# Tuning a minibinder against a bacterial helix-turn-helix protein

The target, a bacterial DNA-binding HTH domain-containing protein: MPLPPHIQGIQKLPTQFDLPDEGIVLEDIEKKLIHRAIEKAGGNKSKAAKLLGITRRKLYSMLERLG

The starting binder, 94 residues long: SEEEEEEEEGELSDAEEIILIILRYFVYQFIREMMRRGLSNREAVRRAVRYYRRLARRALGRRISEEEARELVRKLISDGSAGEFLAEFFAELQ

Co-folded model of the target and the binder:
Amino acid sequence: MPLPPHIQGIQKLPTQFDLPDEGIVLEDIEKKLIHRAIEKAGGNKSKAAKLLGITRRKLYSMLERLG
Amino acid sequence: SEEEEEEEEGELSDAEEIILIILRYFVYQFIREMMRRGLSNREAVRRAVRYYRRLARRALGRRISEEEARELVRKLISDGSAGEFLAEFFAELQ
Repeated sequence: MPLPPHIQGIQKLPTQFDLPDEGIVLEDIEKKLIHRAIEKAGGNKSKAAKLLGITRRKLYSMLERLG
Repeated sequence: SEEEEEEEEGELSDAEEIILIILRYFVYQFIREMMRRGLSNREAVRRAVRYYRRLARRALGRRISEEEARELVRKLISDGSAGEFLAEFFAELQ
């Protein structure tokens, strides 16, 4: 399966990561990432947290904030 | 400088957690590339640990111990479902 264009080829693996230029973009990514993980987990938040590599407690905290 | 230099007990902020998830995605792709190039599992792990520690230091100012980094890398290798989920997510995001 081909990789996304921005990481295709892996010849340009990041050696340094910069924060996104806009906080709005990061929050949009957060919302999509969390909802997609829950959807992939069939609504099971424990599985969703595992997919994200965070604790279930953190996932609930994020969901409450994003509300 | 004035950032809570260690925050070791303080929880990561939500933004920091998302950044770490993104870093895990990069580490997962790095591991796959090293193995695709023919490196042994042990060598790929060693390089991925160094890579992750460098990324976390630069993105978050966070010093991750070698042991903590190795634990993460082992999890990414032993349970590829998280890495595959992230790869699929970021592919669709773009």

The site combined a helical face of the target, where Leu26, Leu33, Leu51 and Leu52 lay among charged residues, with a loop carrying Leu13, Phe17 and Leu19. The binder met it mainly with its first and fourth helices. All structures and outcomes here were computed, so they are predictions of binding rather than measurements. Each trial was built on the best design so far, the incumbent, and compared with it.

## 1. p.Leu23Pro/p.Asp79Glu

Predicted affinity fell sharply with p.Leu23Pro/p.Asp79Glu. Neither binder residue had been in regular contact with the target, yet the variant could not be docked reliably. Proline lacks a backbone NH and may have disrupted the first helix, although the loop swap at 79 was not tested separately.

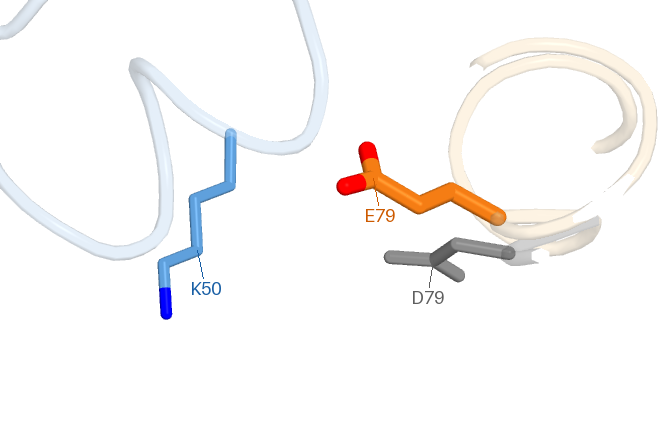
The binder's p.Asp79Glu near target Lys50, with the old side chain gray, the new one orange and the target blue. In every panel, a dashed line is a polar contact in that particular model; the discussion ignores those that don't recur across predictions.

## 2. p.Arg24Gln/p.Phe30Trp

With p.Arg24Gln/p.Phe30Trp, the modelled interaction got weaker. Binder Arg24 had hydrogen-bonded to the backbone of target Leu52 and Gly53, which the shorter glutamine only grazed. Binder Phe30 had rested on target Leu13, whereas tryptophan found no lasting partner, and the binder shifted. Either loss could have been responsible.

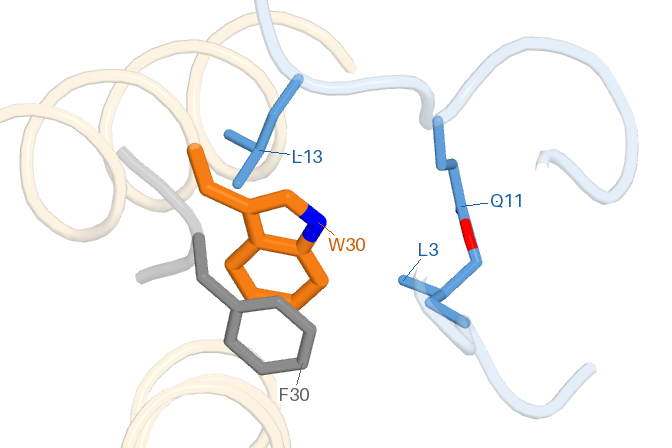
The binder's p.Phe30Trp with target Leu3, Gln11 and Leu13.

## 3. p.Tyr51Glu/p.Phe90Gly

The pair p.Tyr51Glu/p.Phe90Gly made the modelled interaction much weaker and left the binder's placement uncertain. Binder Tyr51 had only brushed target Leu13, and binder Phe90 had no consistent target contact. Removing both rings, and putting flexible glycine in a helix, may have undermined the binder's own fold.

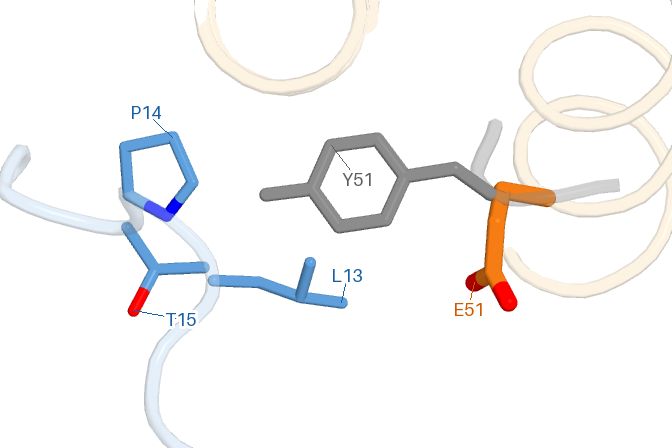
The binder's p.Tyr51Glu with target Leu13, Pro14 and Thr15.

## 4. p.Phe85Tyr

After p.Phe85Tyr, predicted affinity fell. On the binder's fourth helix, Phe85 had nestled against target Leu33, Arg36, Ala37, Lys40 and Leu51. Tyrosine kept those neighbours and added hydrogen bonds to the backbone of target Leu33 and Ala37, while the binder moved. Burying a hydroxyl perhaps cost more than the new bonds returned.

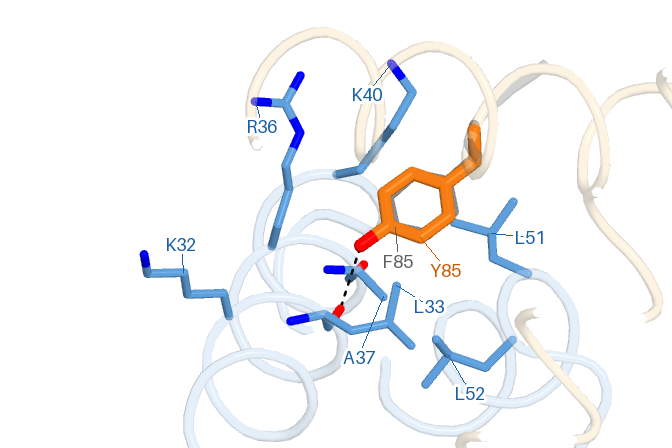
The binder's p.Phe85Tyr among target Leu33, Arg36, Ala37, Lys40 and Leu51.

## 5. p.Ile18Glu

The swap p.Ile18Glu brought a steep fall in predicted affinity. Ile18, on the binder's first helix, had lain against target Leu26 and Glu30. No dependable complex emerged with glutamate, plausibly because it put a negative charge against a greasy leucine and beside another acid.

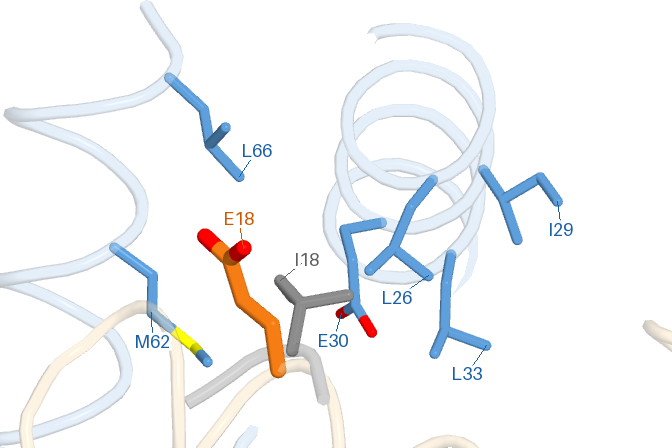
The binder's p.Ile18Glu with target Leu26, Glu30 and neighbours.

## 6. p.Asp14Glu/p.Tyr51Phe

The modelled interaction weakened under p.Asp14Glu/p.Tyr51Phe. Binder Asp14 had formed salt bridges with target Lys58 and Arg65, and the longer glutamate kept only the one to Arg65. Binder Phe51 settled on target Pro14, but the complex rearranged and binder Glu88 parted from target Arg36. Poorer charge pairing may have contributed, though neither swap was isolated.

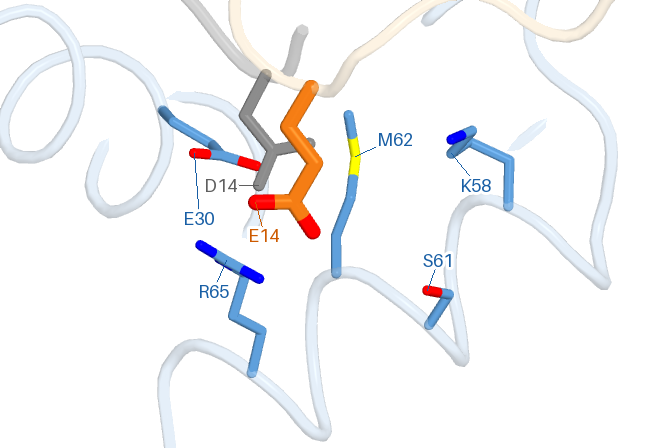
The binder's p.Asp14Glu with target Glu30, Lys58, Met62 and Arg65.

## 7. p.Phe30Met/p.Glu92Tyr

Combining p.Phe30Met/p.Glu92Tyr lowered predicted affinity. Methionine did not hold the contact binder Phe30 had made with target Leu13. Binder Glu92 had paired with target Arg36, which the uncharged tyrosine scarcely reached. The binder changed position, and the blame could lie with either swap.

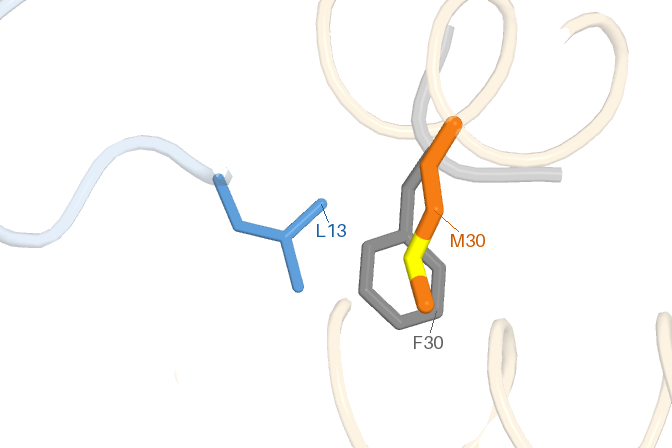
The binder's p.Phe30Met beside target Leu13.

## 8. p.Ile19Tyr

Predicted affinity fell with p.Ile19Tyr. Binder Ile19 had fitted against Phe17 and Leu19 in the target's loop, whereas tyrosine merely skimmed target Thr15. The binder shifted, and its Glu88 lost the salt bridge to target Arg36. The ring was probably too bulky for this spot.

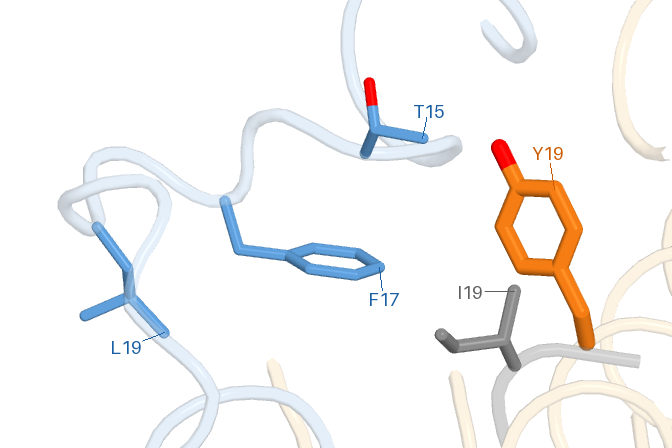
The binder's p.Ile19Tyr with target Thr15, Phe17 and Leu19.

## 9. p.Glu17Lys

The charge reversal p.Glu17Lys left the modelled interaction far weaker. Binder Glu17 had leaned on target Lys58 and Met62, and with lysine there was no trustworthy arrangement of the complex. Repulsion from target Lys58 and nearby Arg65 is a likely reason, even though the glutamate had formed no salt bridge.

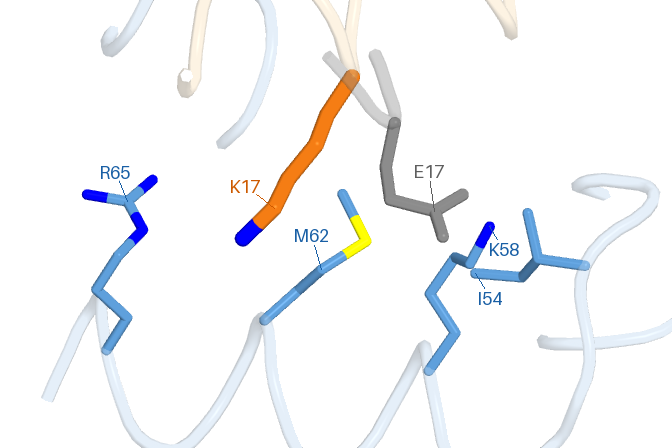
The binder's p.Glu17Lys with target Ile54, Lys58, Met62 and Arg65.

## 10. p.Phe26Gln/p.Tyr51Leu

Predicted affinity held roughly level with p.Phe26Gln/p.Tyr51Leu, so the incumbent stayed. Binder Phe26 had covered target Pro14 and Phe17, while glutamine made only glancing contact with target Ile10, Gln11 and Leu13. Binder Leu51 had no regular partner. Neither ring seemed essential, unless the swaps offset each other.

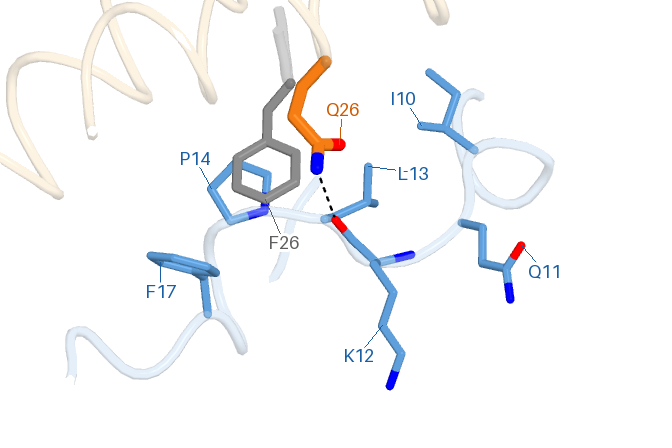
The binder's p.Phe26Gln along the target stretch from Ile10 to Phe17.

## 11. p.Phe26Asn

With p.Phe26Asn, the modelled interaction got stronger, and this design became the incumbent. Where the binder's ring had lain on target Pro14 and Phe17, asparagine rested against target Gln16 and hydrogen-bonded to the backbone of target Phe17.

The complex resettled. Binder Ile19 reached target Leu26, binder Leu23 met target Leu19, and binder Tyr25 bonded to the backbone of target Thr15, although binder Glu88 lost its bridge to target Arg36. A short amide apparently suited the loop's exposed backbone, which the longer glutamine had not bonded to.

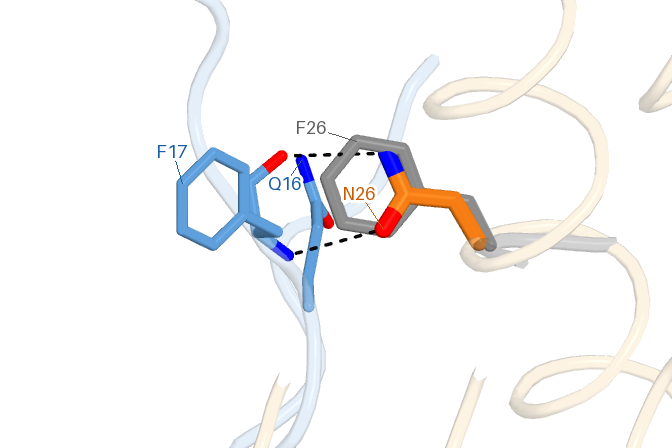
The binder's p.Phe26Asn with target Gln16 and Phe17, the old binder overlaid on the new arrangement.

## 12. p.Arg24Gln

On its own, p.Arg24Gln left predicted affinity essentially unchanged and was not kept. The binder again lost its hydrogen bonds to the backbone of target Leu52 and Gly53, so they appeared dispensable. That points toward p.Phe30Trp as the problem in trial 2, with the caveat that the incumbent had since changed.

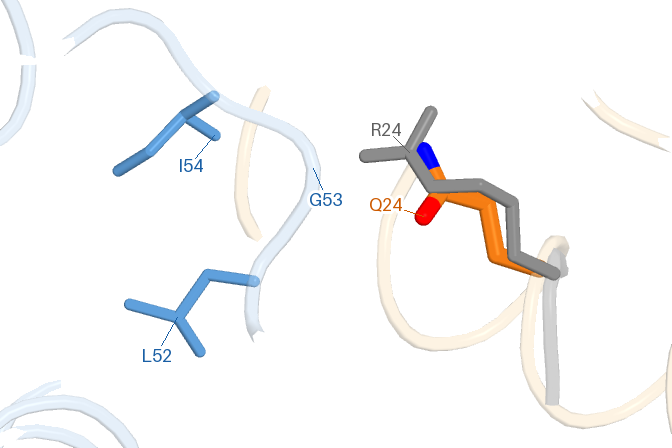
The binder's p.Arg24Gln with target Leu52, Gly53 and Ile54.

## 13. p.Lys75Tyr/p.Phe85Asp

A large drop in predicted affinity followed p.Lys75Tyr/p.Phe85Asp. Binder Tyr75 gained a contact with target Lys50 that lysine had lacked. Binder Asp85 still touched target Lys40 and Leu51, but lost the ring's contacts with target Leu33, Arg36 and Ala37. A small charged group probably filled this pocket poorly, an inference consistent with trial 4 but complicated by the second swap.

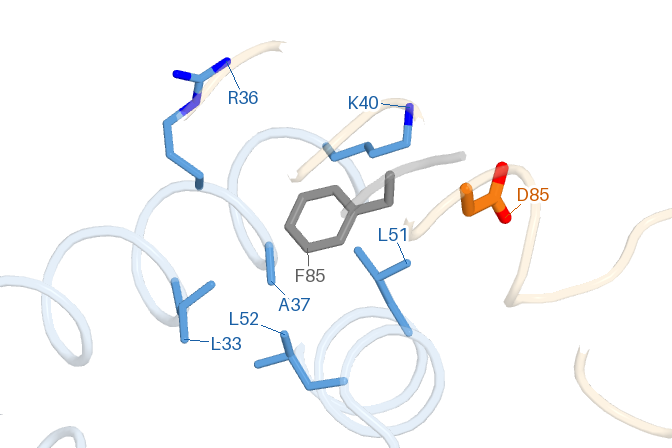
The binder's p.Phe85Asp among target Leu33, Arg36, Ala37, Lys40, Leu51 and Leu52.

## 14. p.Leu55Ala/p.Ala82Gln

Predicted affinity rose with p.Leu55Ala/p.Ala82Gln, and both swaps were carried forward. Binder position 55 had no stable target contact before or after. Binder Gln82 kept alanine's contact with target Leu51 and added a hydrogen bond to the backbone of target Lys50, near a helix end where carbonyls are often available. That bond is an appealing explanation, but the swaps were only tested together. The gain came despite binder Phe30 leaving target Leu13.

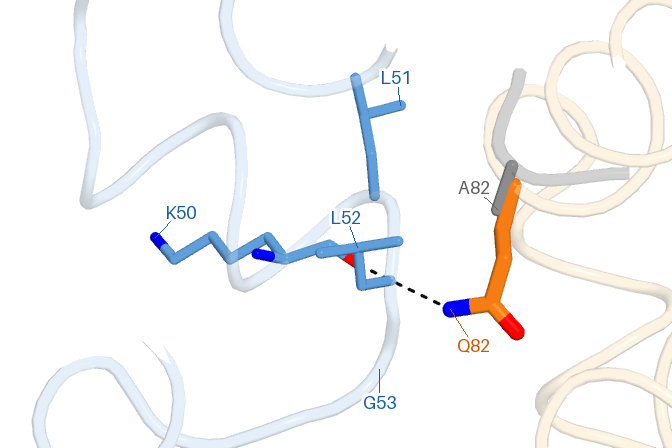
The binder's p.Ala82Gln with target Lys50, Leu51, Leu52 and Gly53.

## 15. p.Ile18Val/p.Phe89Ala

The pair p.Ile18Val/p.Phe89Ala strengthened the modelled interaction and gave a new incumbent. Binder Val18 retained isoleucine's contacts with target Leu26 and Glu30. Binder Phe89 had spread over target Ile29, Lys32, Leu33 and Arg36, whereas alanine only brushed Leu33 and Arg36.

Nearby, binder Phe90 moved onto target Leu33, and binder Phe85 traded that leucine for target Leu52. Binder Phe30 also regained target Leu13. Trimming bulk may have let the helices seat better, but neither swap can take the credit alone.

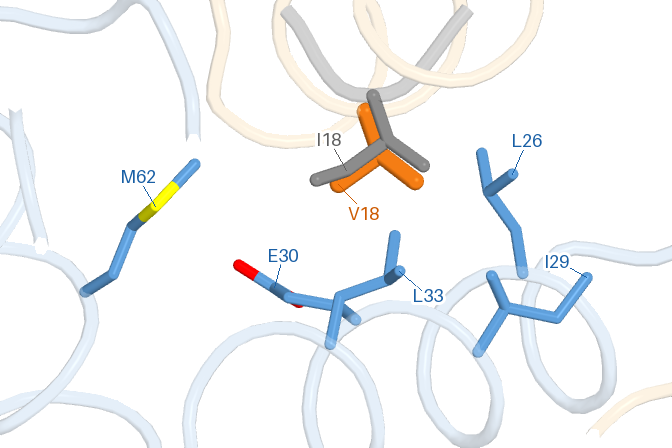
The binder's p.Ile18Val with target Leu26, Ile29, Glu30, Leu33 and Met62.

## 16. p.Ile22Val

The modelled interaction got weaker with p.Ile22Val. Binder position 22 lay against target Phe17 and Leu19 both before and after, so the contacts did not explain the result. Valine, one carbon smaller, may simply have filled the space less well.

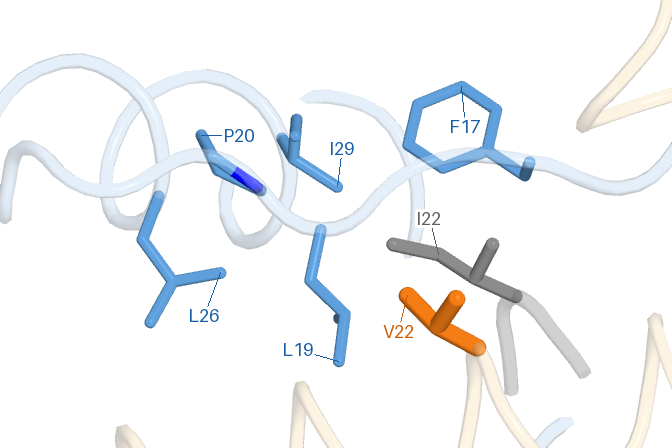
The binder's p.Ile22Val with target Phe17, Leu19 and neighbours.

## 17. p.Ile19Phe/p.Glu33Phe

With p.Ile19Phe/p.Glu33Phe, predicted affinity fell. Binder Phe19 kept isoleucine's contacts with target Leu19 and Leu26 and added target Pro20. Binder Phe33 reached target Leu13, where glutamate had no lasting contact. These gains left the decline unexplained, although trial 8 had also suggested that a ring suited binder position 19 poorly.

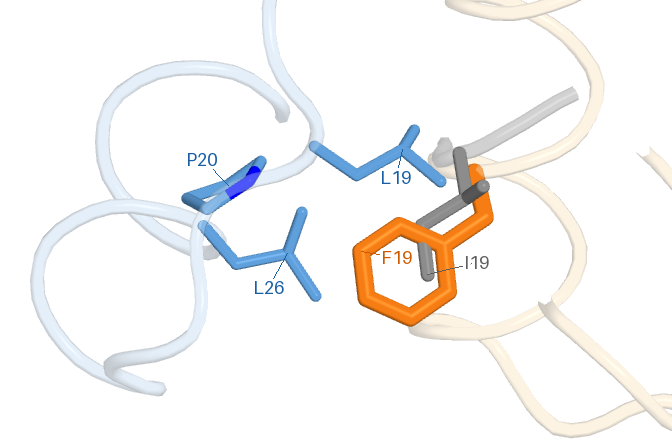
The binder's p.Ile19Phe with target Leu19, Pro20 and Leu26.

## What this target wants

The best design came from trial 15 and carried p.Ile18Val/p.Phe26Asn/p.Leu55Ala/p.Ala82Gln/p.Phe89Ala. Its predicted affinity was far above that of the start, and its interface was modelled with confidence.

The final sequence: SEEEEEEEEGELSDAEEVILIILRYNVYQFIREMMRRGLSNREAVRRAVRYYRRAARRALGRRISEEEARELVRKLISDGSQGEFLAEAFAELQ

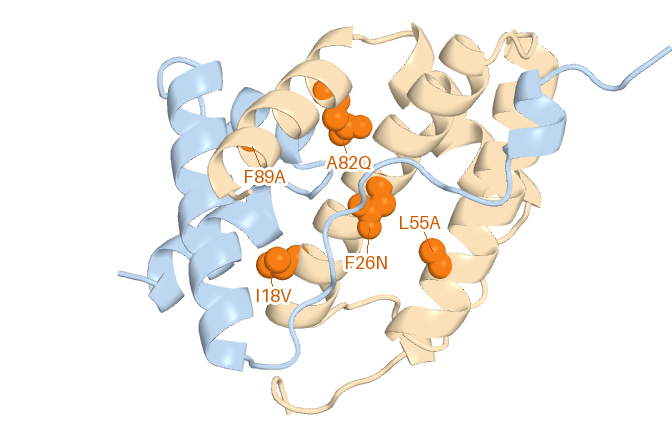
The final complex, with the target pale blue, the binder pale orange and the side chains changed from the start as orange spheres.

The predictions favored branched aliphatic side chains along the binder's first helix, facing target Phe17, Leu19 and Leu26: valine or isoleucine at 18, and isoleucine at 19 and 22. On the fourth helix, they favored phenylalanine at 85, against target Arg36, Ala37, Leu51 and Leu52. A small residue at binder 89 was compatible with a stronger modelled interaction, with binder Phe90 and Leu93 covering target Leu33.

Around that core, the predictions favored amides that reached the target's backbone: binder Asn26 at target Phe17 and, less certainly, binder Gln82 at target Lys50 and Leu51. The best design also kept acids facing the target's basic residues, with binder Asp14 and Glu17 near target Lys58, and binder Glu88 and Glu92 at target Arg36.

The models disfavored a positive charge at binder 17, an acid at 18, tyrosine at 19 or 85, and shortening Ile22. Paired swaps also cautioned against aspartate at 85, replacing Phe30, and proline or glycine within the binder's helices. Throughout, the fit of a side chain appeared to matter more to predicted affinity than how much of the target it touched.